User: What surface of the target does this binder cover?

Expert: It covers a stretch of beta sheet and the neighbouring helices on an EthD domain-containing protein from Periconia. All structures and outcomes here are computed predictions, untested by experiment.

User: The target is: MSSSPTTPGLIITLLVKRKPNLTFNETYLHETHIPLVEKHWGPHGLINRTAARVLDETSEYAYSITMTWDSEEAWMKAAQDEEGMRSVREDVGGVTDGEVILIIGKVL
The starting minibinder, 84 residues long, is: DDDSLDLFRVTVRFTIGLSSDAFWRLILEILQLARERDVEVLSIEAGDGEITVYFRLRDDDDEERRERVKRELRELIEDFLASQ

In silico complex, binder last:
Amino acid sequence: MSSSPTTPGLIITLLVKRKPNLTFNETYLHETHIPLVEKHWGPHGLINRTAARVLDETSEYAYSITMTWDSEEAWMKAAQDEEGMRSVREDVGGVTDGEVILIIGKVL
Amino acid sequence: DDDSLDLFRVTVRFTIGLSSDAFWRLILEILQLARERDVEVLSIEAGDGEITVYFRLRDDDDEERRERVKRELRELIEDFLASQ
């Protein structure tokens, strides 16, 4: 059995911080932003993305978004695709004005 | 076995605001340096005024390499932040 790192996935977790008057447009996320993300990053190995509202209203985080990728290599190729990265980056403002914590981890 | 891989980390704090694009570019640079140095990055936590890189070295009993990698990662992150 191979021990190649191409088998384990990469997980990216985004946490949106709570703030007064936080904007998070769930409809835009599902109807516009996610399709854009899938268009640009699906071909590079993005497998899943799941967005959730944090249930604990006292948490410093209001939303979480988890993205699972085929591999670290797949994500690095997507990150080097400047057109796709720019398109997704420029569209984030349609979803939220919140500060985001980015966590990238290799599946163990 | 306790002698295989050690887990290390580098944390850099900053006070400037970084766009999401800047964070993604920095993460790409960290991963590229890690590949050049044969370093296994396990996770990167970025935001809220700090960046932490968790990593392993395959030759983890070489203290000089360990400290050199920590220094190179810190310098990369600090130089990136200063250029923003």

Is the binder's loop variant Ser19Thr predicted to bind less well than the start?

Expert: No, about as well. Neither settles into a reliable position on the target, so the start remains the current lead.

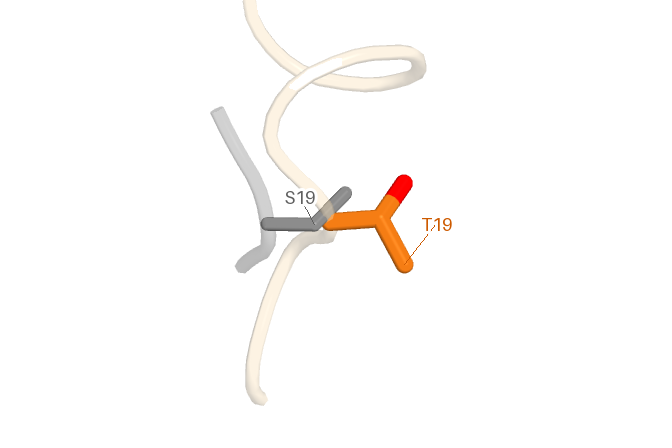
Ser19Thr, with no target residue near enough to draw; close-ups show old side chains in gray, new ones in orange and target residues in blue. Throughout, dashed lines are the polar contacts of just the one model drawn; the discussion ignores those that don't recur across predictions.

User: Ser4Asp+Ala46Ile+Arg65Lys changes a loop, strand 2 and helix 2, with no established contacts to lose. Is predicted binding worse?

Expert: No, it is roughly equivalent, and the start stays. Binder Ile46 makes a backbone hydrogen bond with target Leu102, while the other two find no lasting partner.

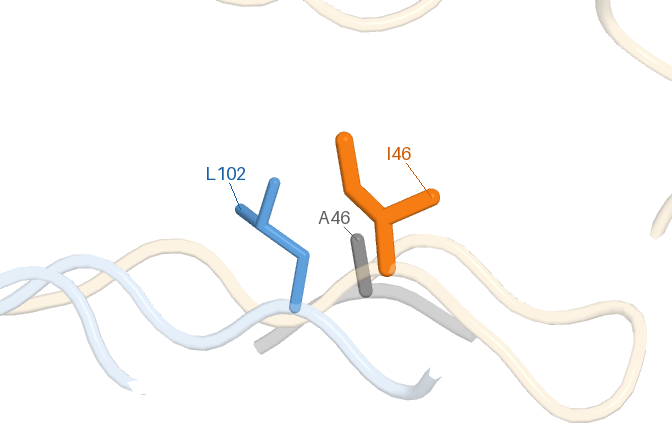
Ala46Ile beside target Leu102.

User: Is Gly17His+Leu28Tyr+Leu31Phe, in a loop and helix 1 of that same unplaced binder, neutral for predicted binding?

Expert: No, it's beneficial, and becomes the current lead. Binder Tyr28 lies against target Met76, Ala79 and Gln80, hydrogen bonding to Gln80. Binder Phe31 meets target Glu72, Trp75, Met76 and Ile104, while His17 has no stable contact. The aromatic rings plausibly anchor the helix, though no substitution is tested alone.

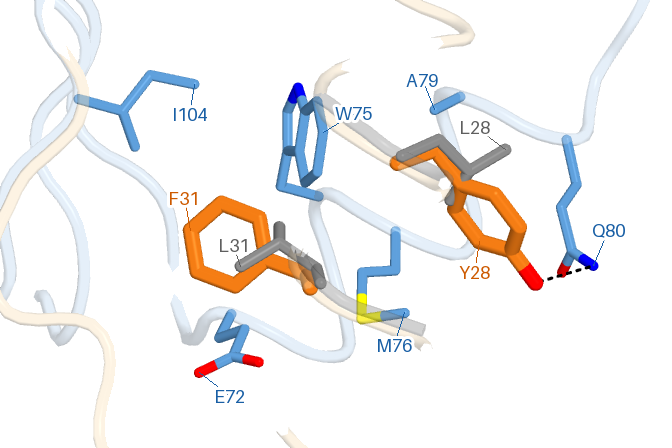
Leu28Tyr+Leu31Phe with target Glu72, Trp75, Met76, Ala79, Gln80 and Ile104.

User: Binder Ser19 has no steady partner, and Ser20, in helix 1, grazes target Arg89. Would Ser19Asp+Ser20Leu bind weaker or stronger?

Expert: Stronger, by prediction, so both carry forward. Binder Asp19 brushes target Arg89, and Leu20 brushes target Leu14, Val92 and Leu102. Binder Trp24 and Glu45 also gain packing against target Trp41 and Ile103, respectively. A complementary charge and more nonpolar surface may help seat the helix.

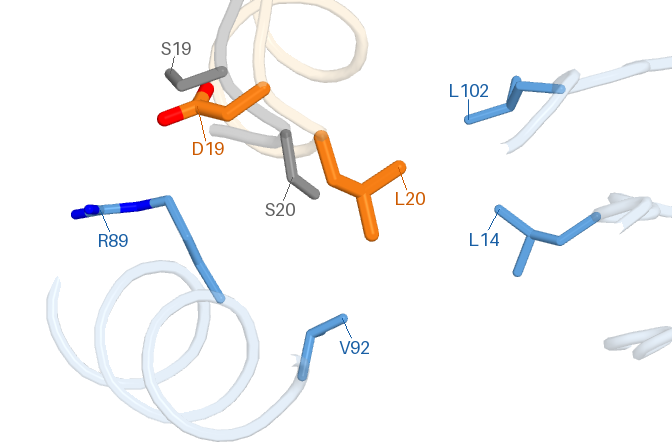
Ser19Asp+Ser20Leu with target Leu14, Arg89, Val92 and Leu102.

User: In binder strand 2, Leu42 and Ser43 skim target Ile104 and Gly105, and the leucine also reaches Lys106. Does Leu42Lys+Ser43Pro bind less well than the current lead?

Expert: Yes, far less well in the prediction, with no dependable placement. Proline lacks a backbone amide hydrogen and may disrupt the strand, though lysine could contribute.

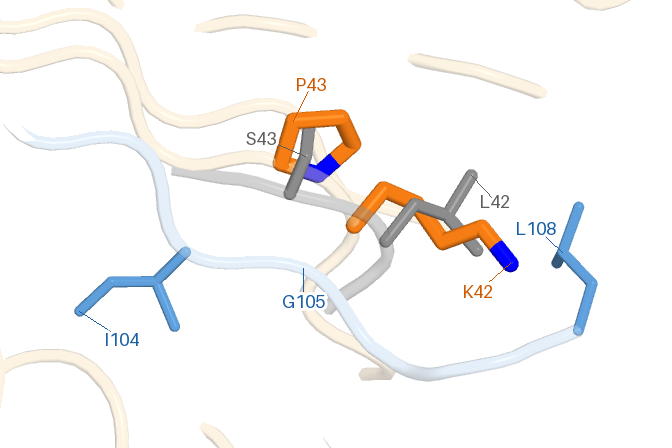
Leu42Lys+Ser43Pro with target Ile104, Gly105 and Leu108.

User: Binder Arg35, in helix 1, rests on target Met76. Is Arg35Glu worse at binding?

Expert: Yes, it is predicted to be worse. Glutamate hardly reaches Met76, and its negative charge probably sits poorly near target Glu72 and Glu73.

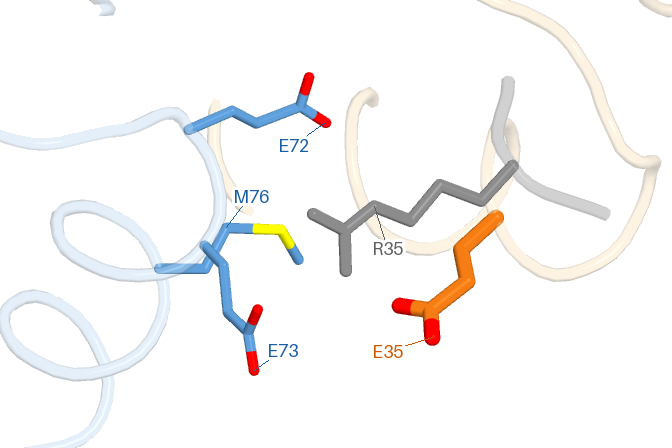
Arg35Glu with target Glu72, Glu73 and Met76.

User: Binder His17 grazes target Glu99, Phe31 sits among target Glu72, Trp75, Met76 and Ile104, and Arg35 meets Met76. Is His17Glu+Phe31Met+Arg35Tyr neutral?

Expert: No, it's computed to be detrimental. Binder Met31 loses target Ile104, and neither Glu17 nor Tyr35 holds a contact. Methionine may fill the space less fully than a ring, but the effects aren't separable.

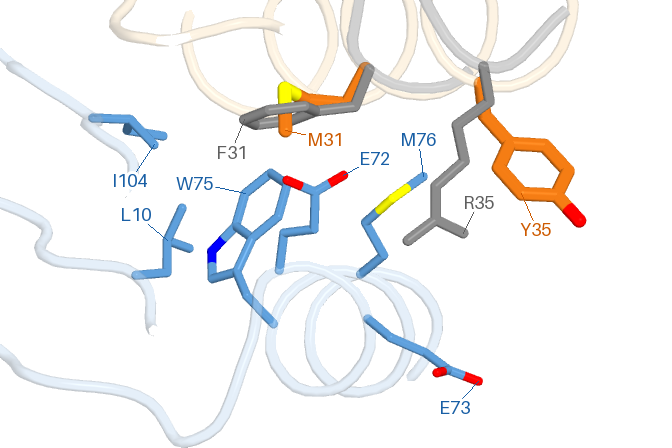
Phe31Met+Arg35Tyr with target Glu72, Trp75, Met76 and Ile104.

User: Phe31Tyr+Glu40Arg+Ala46Val alters that same ring and two strand 2 residues: Glu40, which brushes target Lys106, and Ala46, backbone-bonded to target Leu102. Weaker or stronger?

Expert: Far weaker, the prediction says, and no reliable arrangement emerges. Burying a hydroxyl or placing arginine near lysine could each be costly, but there are no contacts to confirm either.

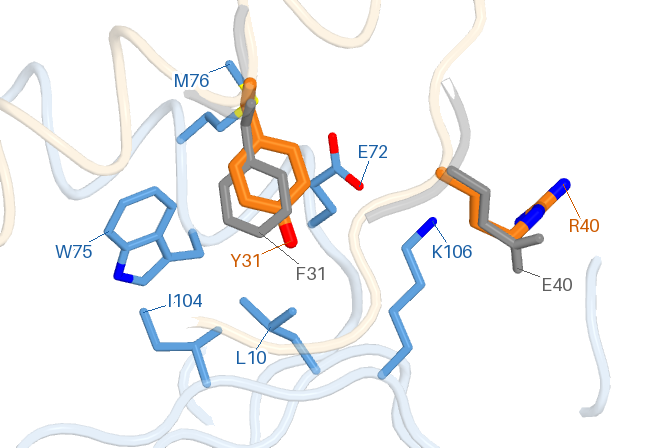
Phe31Tyr+Glu40Arg overlaid on the current lead's pose, with target Glu72, Trp75, Met76, Ile104 and Lys106.

User: Binder Asp19 grazes target Arg89, while Arg35 and Glu45 lie against target Met76 and Ile103. Does Asp19Glu+Arg35Tyr+Glu45Ile bind less well?

Expert: No, about as well in the model, so the current lead stays. Binder Glu19 and Ile45 keep those contacts, while Tyr35 loses its partner. A gain and a loss might be cancelling.

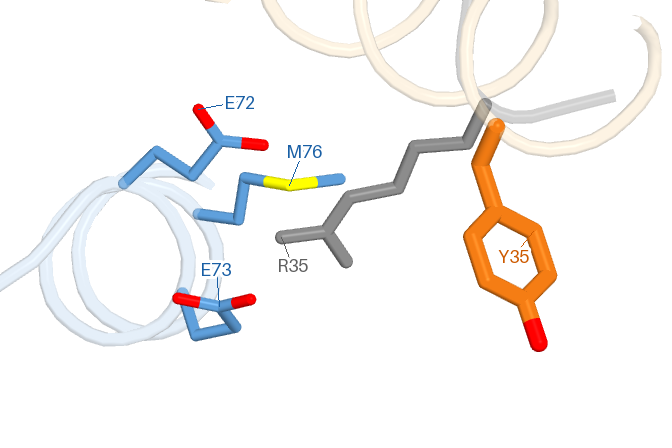
Arg35Tyr with target Glu72, Glu73 and Met76.

User: Is Glu45Val alone, at that strand 2 position against target Ile103, worse at binding?

Expert: No, it is predicted to be better, and becomes the current lead. Valine keeps the Ile103 contact, and binder Asp48 gains packing against target Lys17. A nonpolar, beta-branched side chain likely suits both the strand and its partner. Isoleucine shares those traits, so its companion substitutions may have masked a benefit.

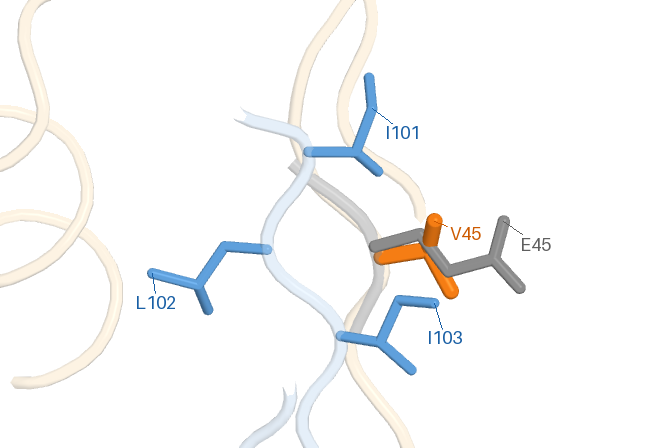
Glu45Val with target Ile101, Leu102 and Ile103.

User: Binder Leu42 now pairs its backbone with target Lys106, and loop residue Asp48 touches target Ile101 and salt-bridges target Lys17. Binder Phe31 keeps its partners. Is Phe31Tyr+Leu42Gln+Asp48Trp neutral?

Expert: No, it's predicted to be highly detrimental. Binder Tyr31 loses target Trp75 and Ile104, while Gln42 keeps the backbone bond. Binder Trp48 contacts target Lys17, Tyr61, Glu99 and Ile101, trading the salt bridge for a hydrogen bond to Glu99. Binder Glu40 gains a salt bridge to Lys106, but binder Trp24 and Tyr28 lose target Trp41 and Trp75, respectively. Disturbed aromatic packing probably outweighs the gains.

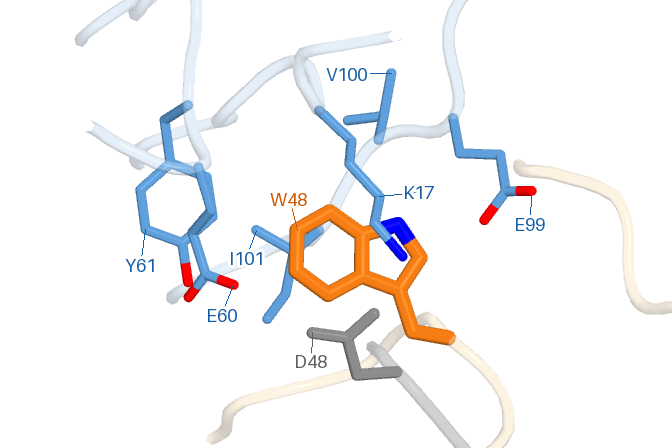
Asp48Trp with target Lys17, Tyr61, Glu99 and Ile101.

User: With binder Arg35 on target Met76 and binder Glu40 just reaching target Lys106, would Arg35Asp+Glu40Arg bind weaker or stronger?

Expert: Much weaker is the expectation, and the binder loses its defined position. Both substitutions may bring like charges together: aspartate near target Glu72, and arginine near Lys106.

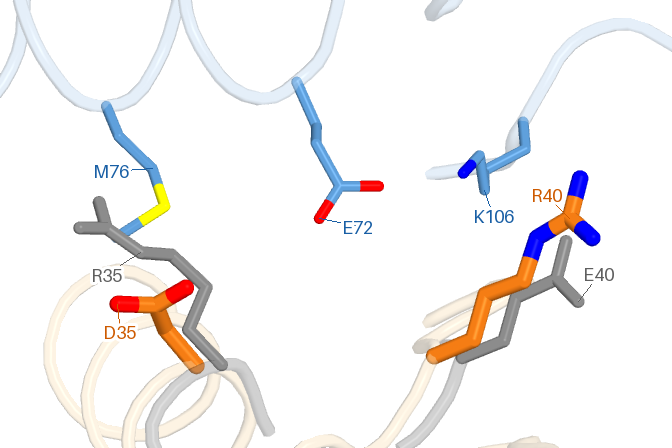
Arg35Asp+Glu40Arg with target Glu72, Met76 and Lys106.

User: Leu20Ile+Phe31Ile+Gln32Asn lies in helix 1, where Leu20 skims target Leu14 and Leu102, Phe31 spans the target's helix and Ile104, and Gln32 meets target Met76. Does it bind less well?

Expert: Yes, less well, as modelled. Binder Ile20 packs against target Arg89 and Leu102, but Ile31 misses Ile104 and Asn32 only grazes Met76. Shorter reach at those two positions is a plausible cause.

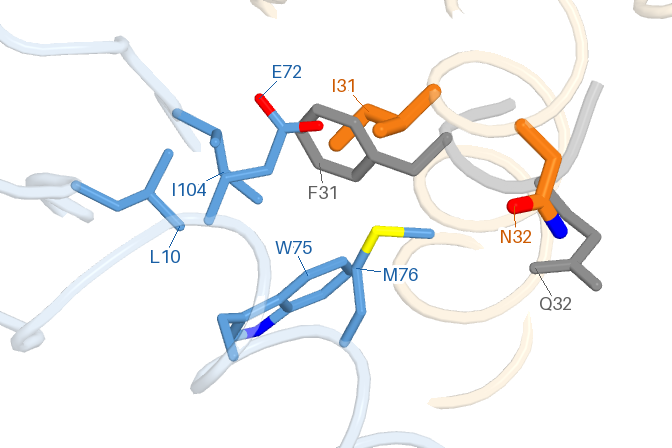
Phe31Ile+Gln32Asn with target Glu72, Trp75, Met76 and Ile104.

User: Binder Ala46 shares a backbone hydrogen bond with target Leu102. Is Ala46Ile alone worse at binding?

Expert: No, it is predicted to be equivalent, and isn't kept. The bond persists, presumably because it needs only main-chain atoms.

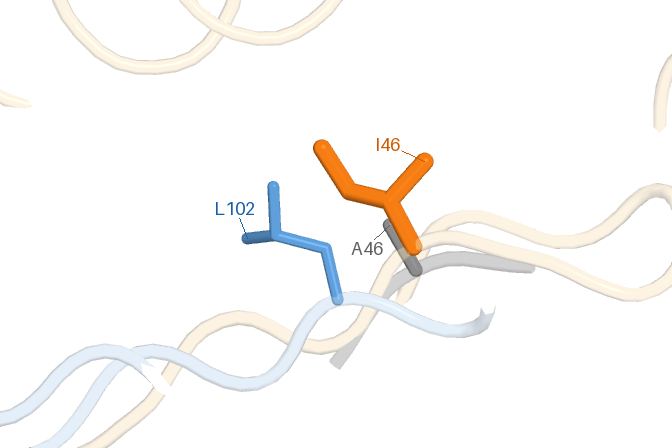
Ala46Ile with target Leu102.

User: In binder helix 1, Phe23 lightly touches target Leu102, and Ile27 presses on target Trp75 and Ile104. Is Phe23Met+Ile27Ala neutral?

Expert: No, it brings a large predicted benefit and becomes the current lead. Binder Met23 packs against Leu102, Ala27 keeps Trp75, and binder Glu40 gains a salt bridge with target Lys106. A flexible chain and a smaller neighbour may let the helix settle better, though their shares are unknown.

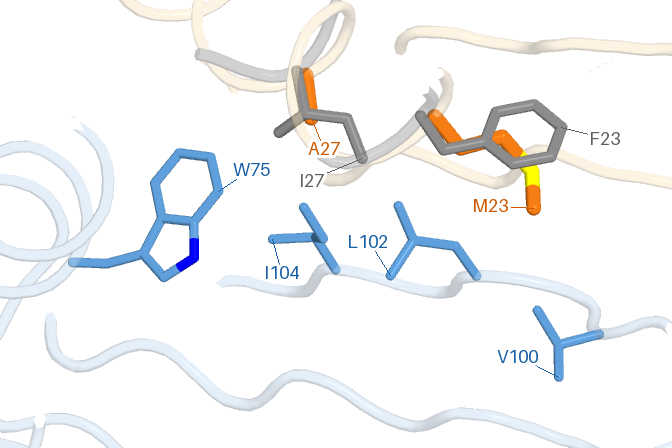
Phe23Met+Ile27Ala with target Trp75, Val100, Leu102 and Ile104.

User: Binder Trp24, in helix 1, nestles among target Ile12, Trp41, Met67, Trp75, Met85 and Leu102. Binder Ile44, in strand 2, pairs backbones with target Ile104. Would Trp24Phe+Ile44Tyr bind weaker or stronger?

Expert: Probably neither; predicted binding is roughly equal, so the current lead stands. Phe24 loses Trp41 and Met67, and binder Tyr28 loses Trp75. However, Tyr44 keeps the backbone bond and adds packing against Leu102 and Ile104, while binder Leu20 settles onto Leu102. These gains may offset the smaller ring.

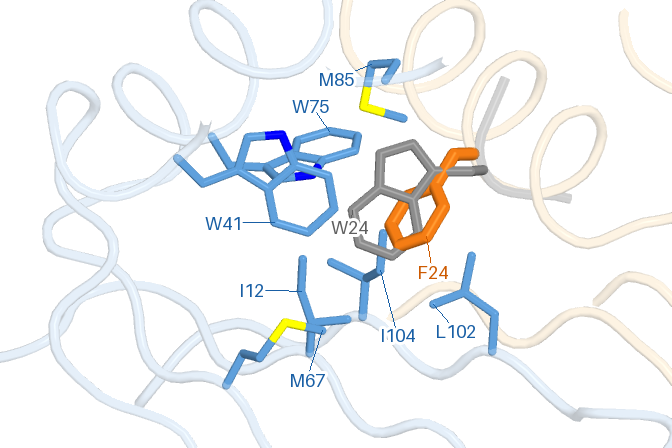
Trp24Phe with target Ile12, Trp41, Met67, Trp75, Met85 and Leu102.

User: Binder Ala27 and Tyr28 both touch target Trp75, and the tyrosine also covers target Met76, Ala79 and Gln80. Does Ala27Val+Tyr28Ser bind less well?

Expert: Yes, far less well, by prediction. Binder Val27 meets target Ile104 instead, and Ser28 merely brushes Ala79, losing the Gln80 hydrogen bond. Binder Leu20 gains target Val92, but Trp24 loses target Leu102, and binder Arg25 nears the like-charged target Arg89. Removing the ring and enlarging its neighbour probably shifts the helix.

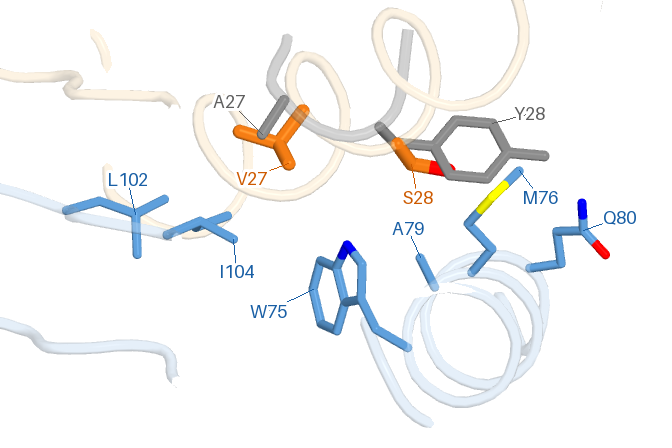
Ala27Val+Tyr28Ser with target Trp75, Met76, Ala79, Gln80 and Ile104.

User: Which design is best overall?

Expert: The one carrying Gly17His+Ser19Asp+Ser20Leu+Phe23Met+Ile27Ala+Leu28Tyr+Leu31Phe+Glu45Val has a confidently modelled interface and is predicted to bind far better than the start. Its sequence is: DDDSLDLFRVTVRFTIHLDLDAMWRLAYEIFQLARERDVEVLSIVAGDGEITVYFRLRDDDDEERRERVKRELRELIEDFLASQ

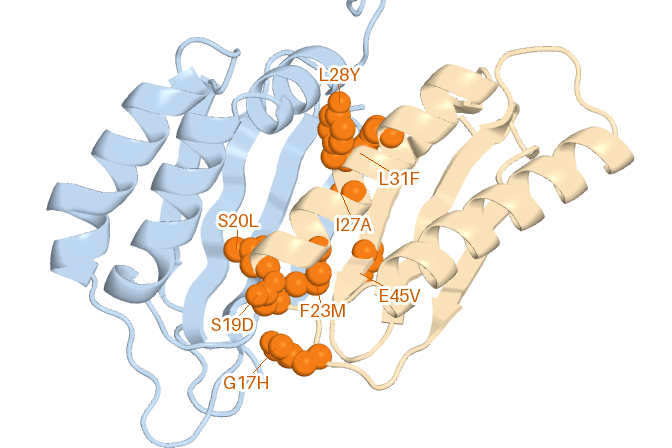
The final complex, with the target pale blue, the binder pale orange and side chains that differ from the start as orange spheres.

User: What does this target want from a binder?

Expert: The predictions favor a helix bearing aromatics at binder positions 24, 28 and 31, gathered around target Trp75. Tyrosine at 28 adds a hydrogen bond, and phenylalanine at 31 reaches target Ile104. They also favor nonpolar Leu20 and flexible Met23 paired with small Ala27.

Alongside, binder positions 42, 44 and 46 pair backbones with target Lys106, Ile104 and Leu102, while valine at 45 suits target Ile103. Acidic binder residues Asp21, Glu40 and Asp48 complement target Arg89, Lys106 and Lys17.

The predictions disfavor an acid at binder position 35. Designs with proline in the pairing strand, arginine at 40, serine at 28 or a replacement for Phe31 also fare worse, though those warnings all come from combined substitutions.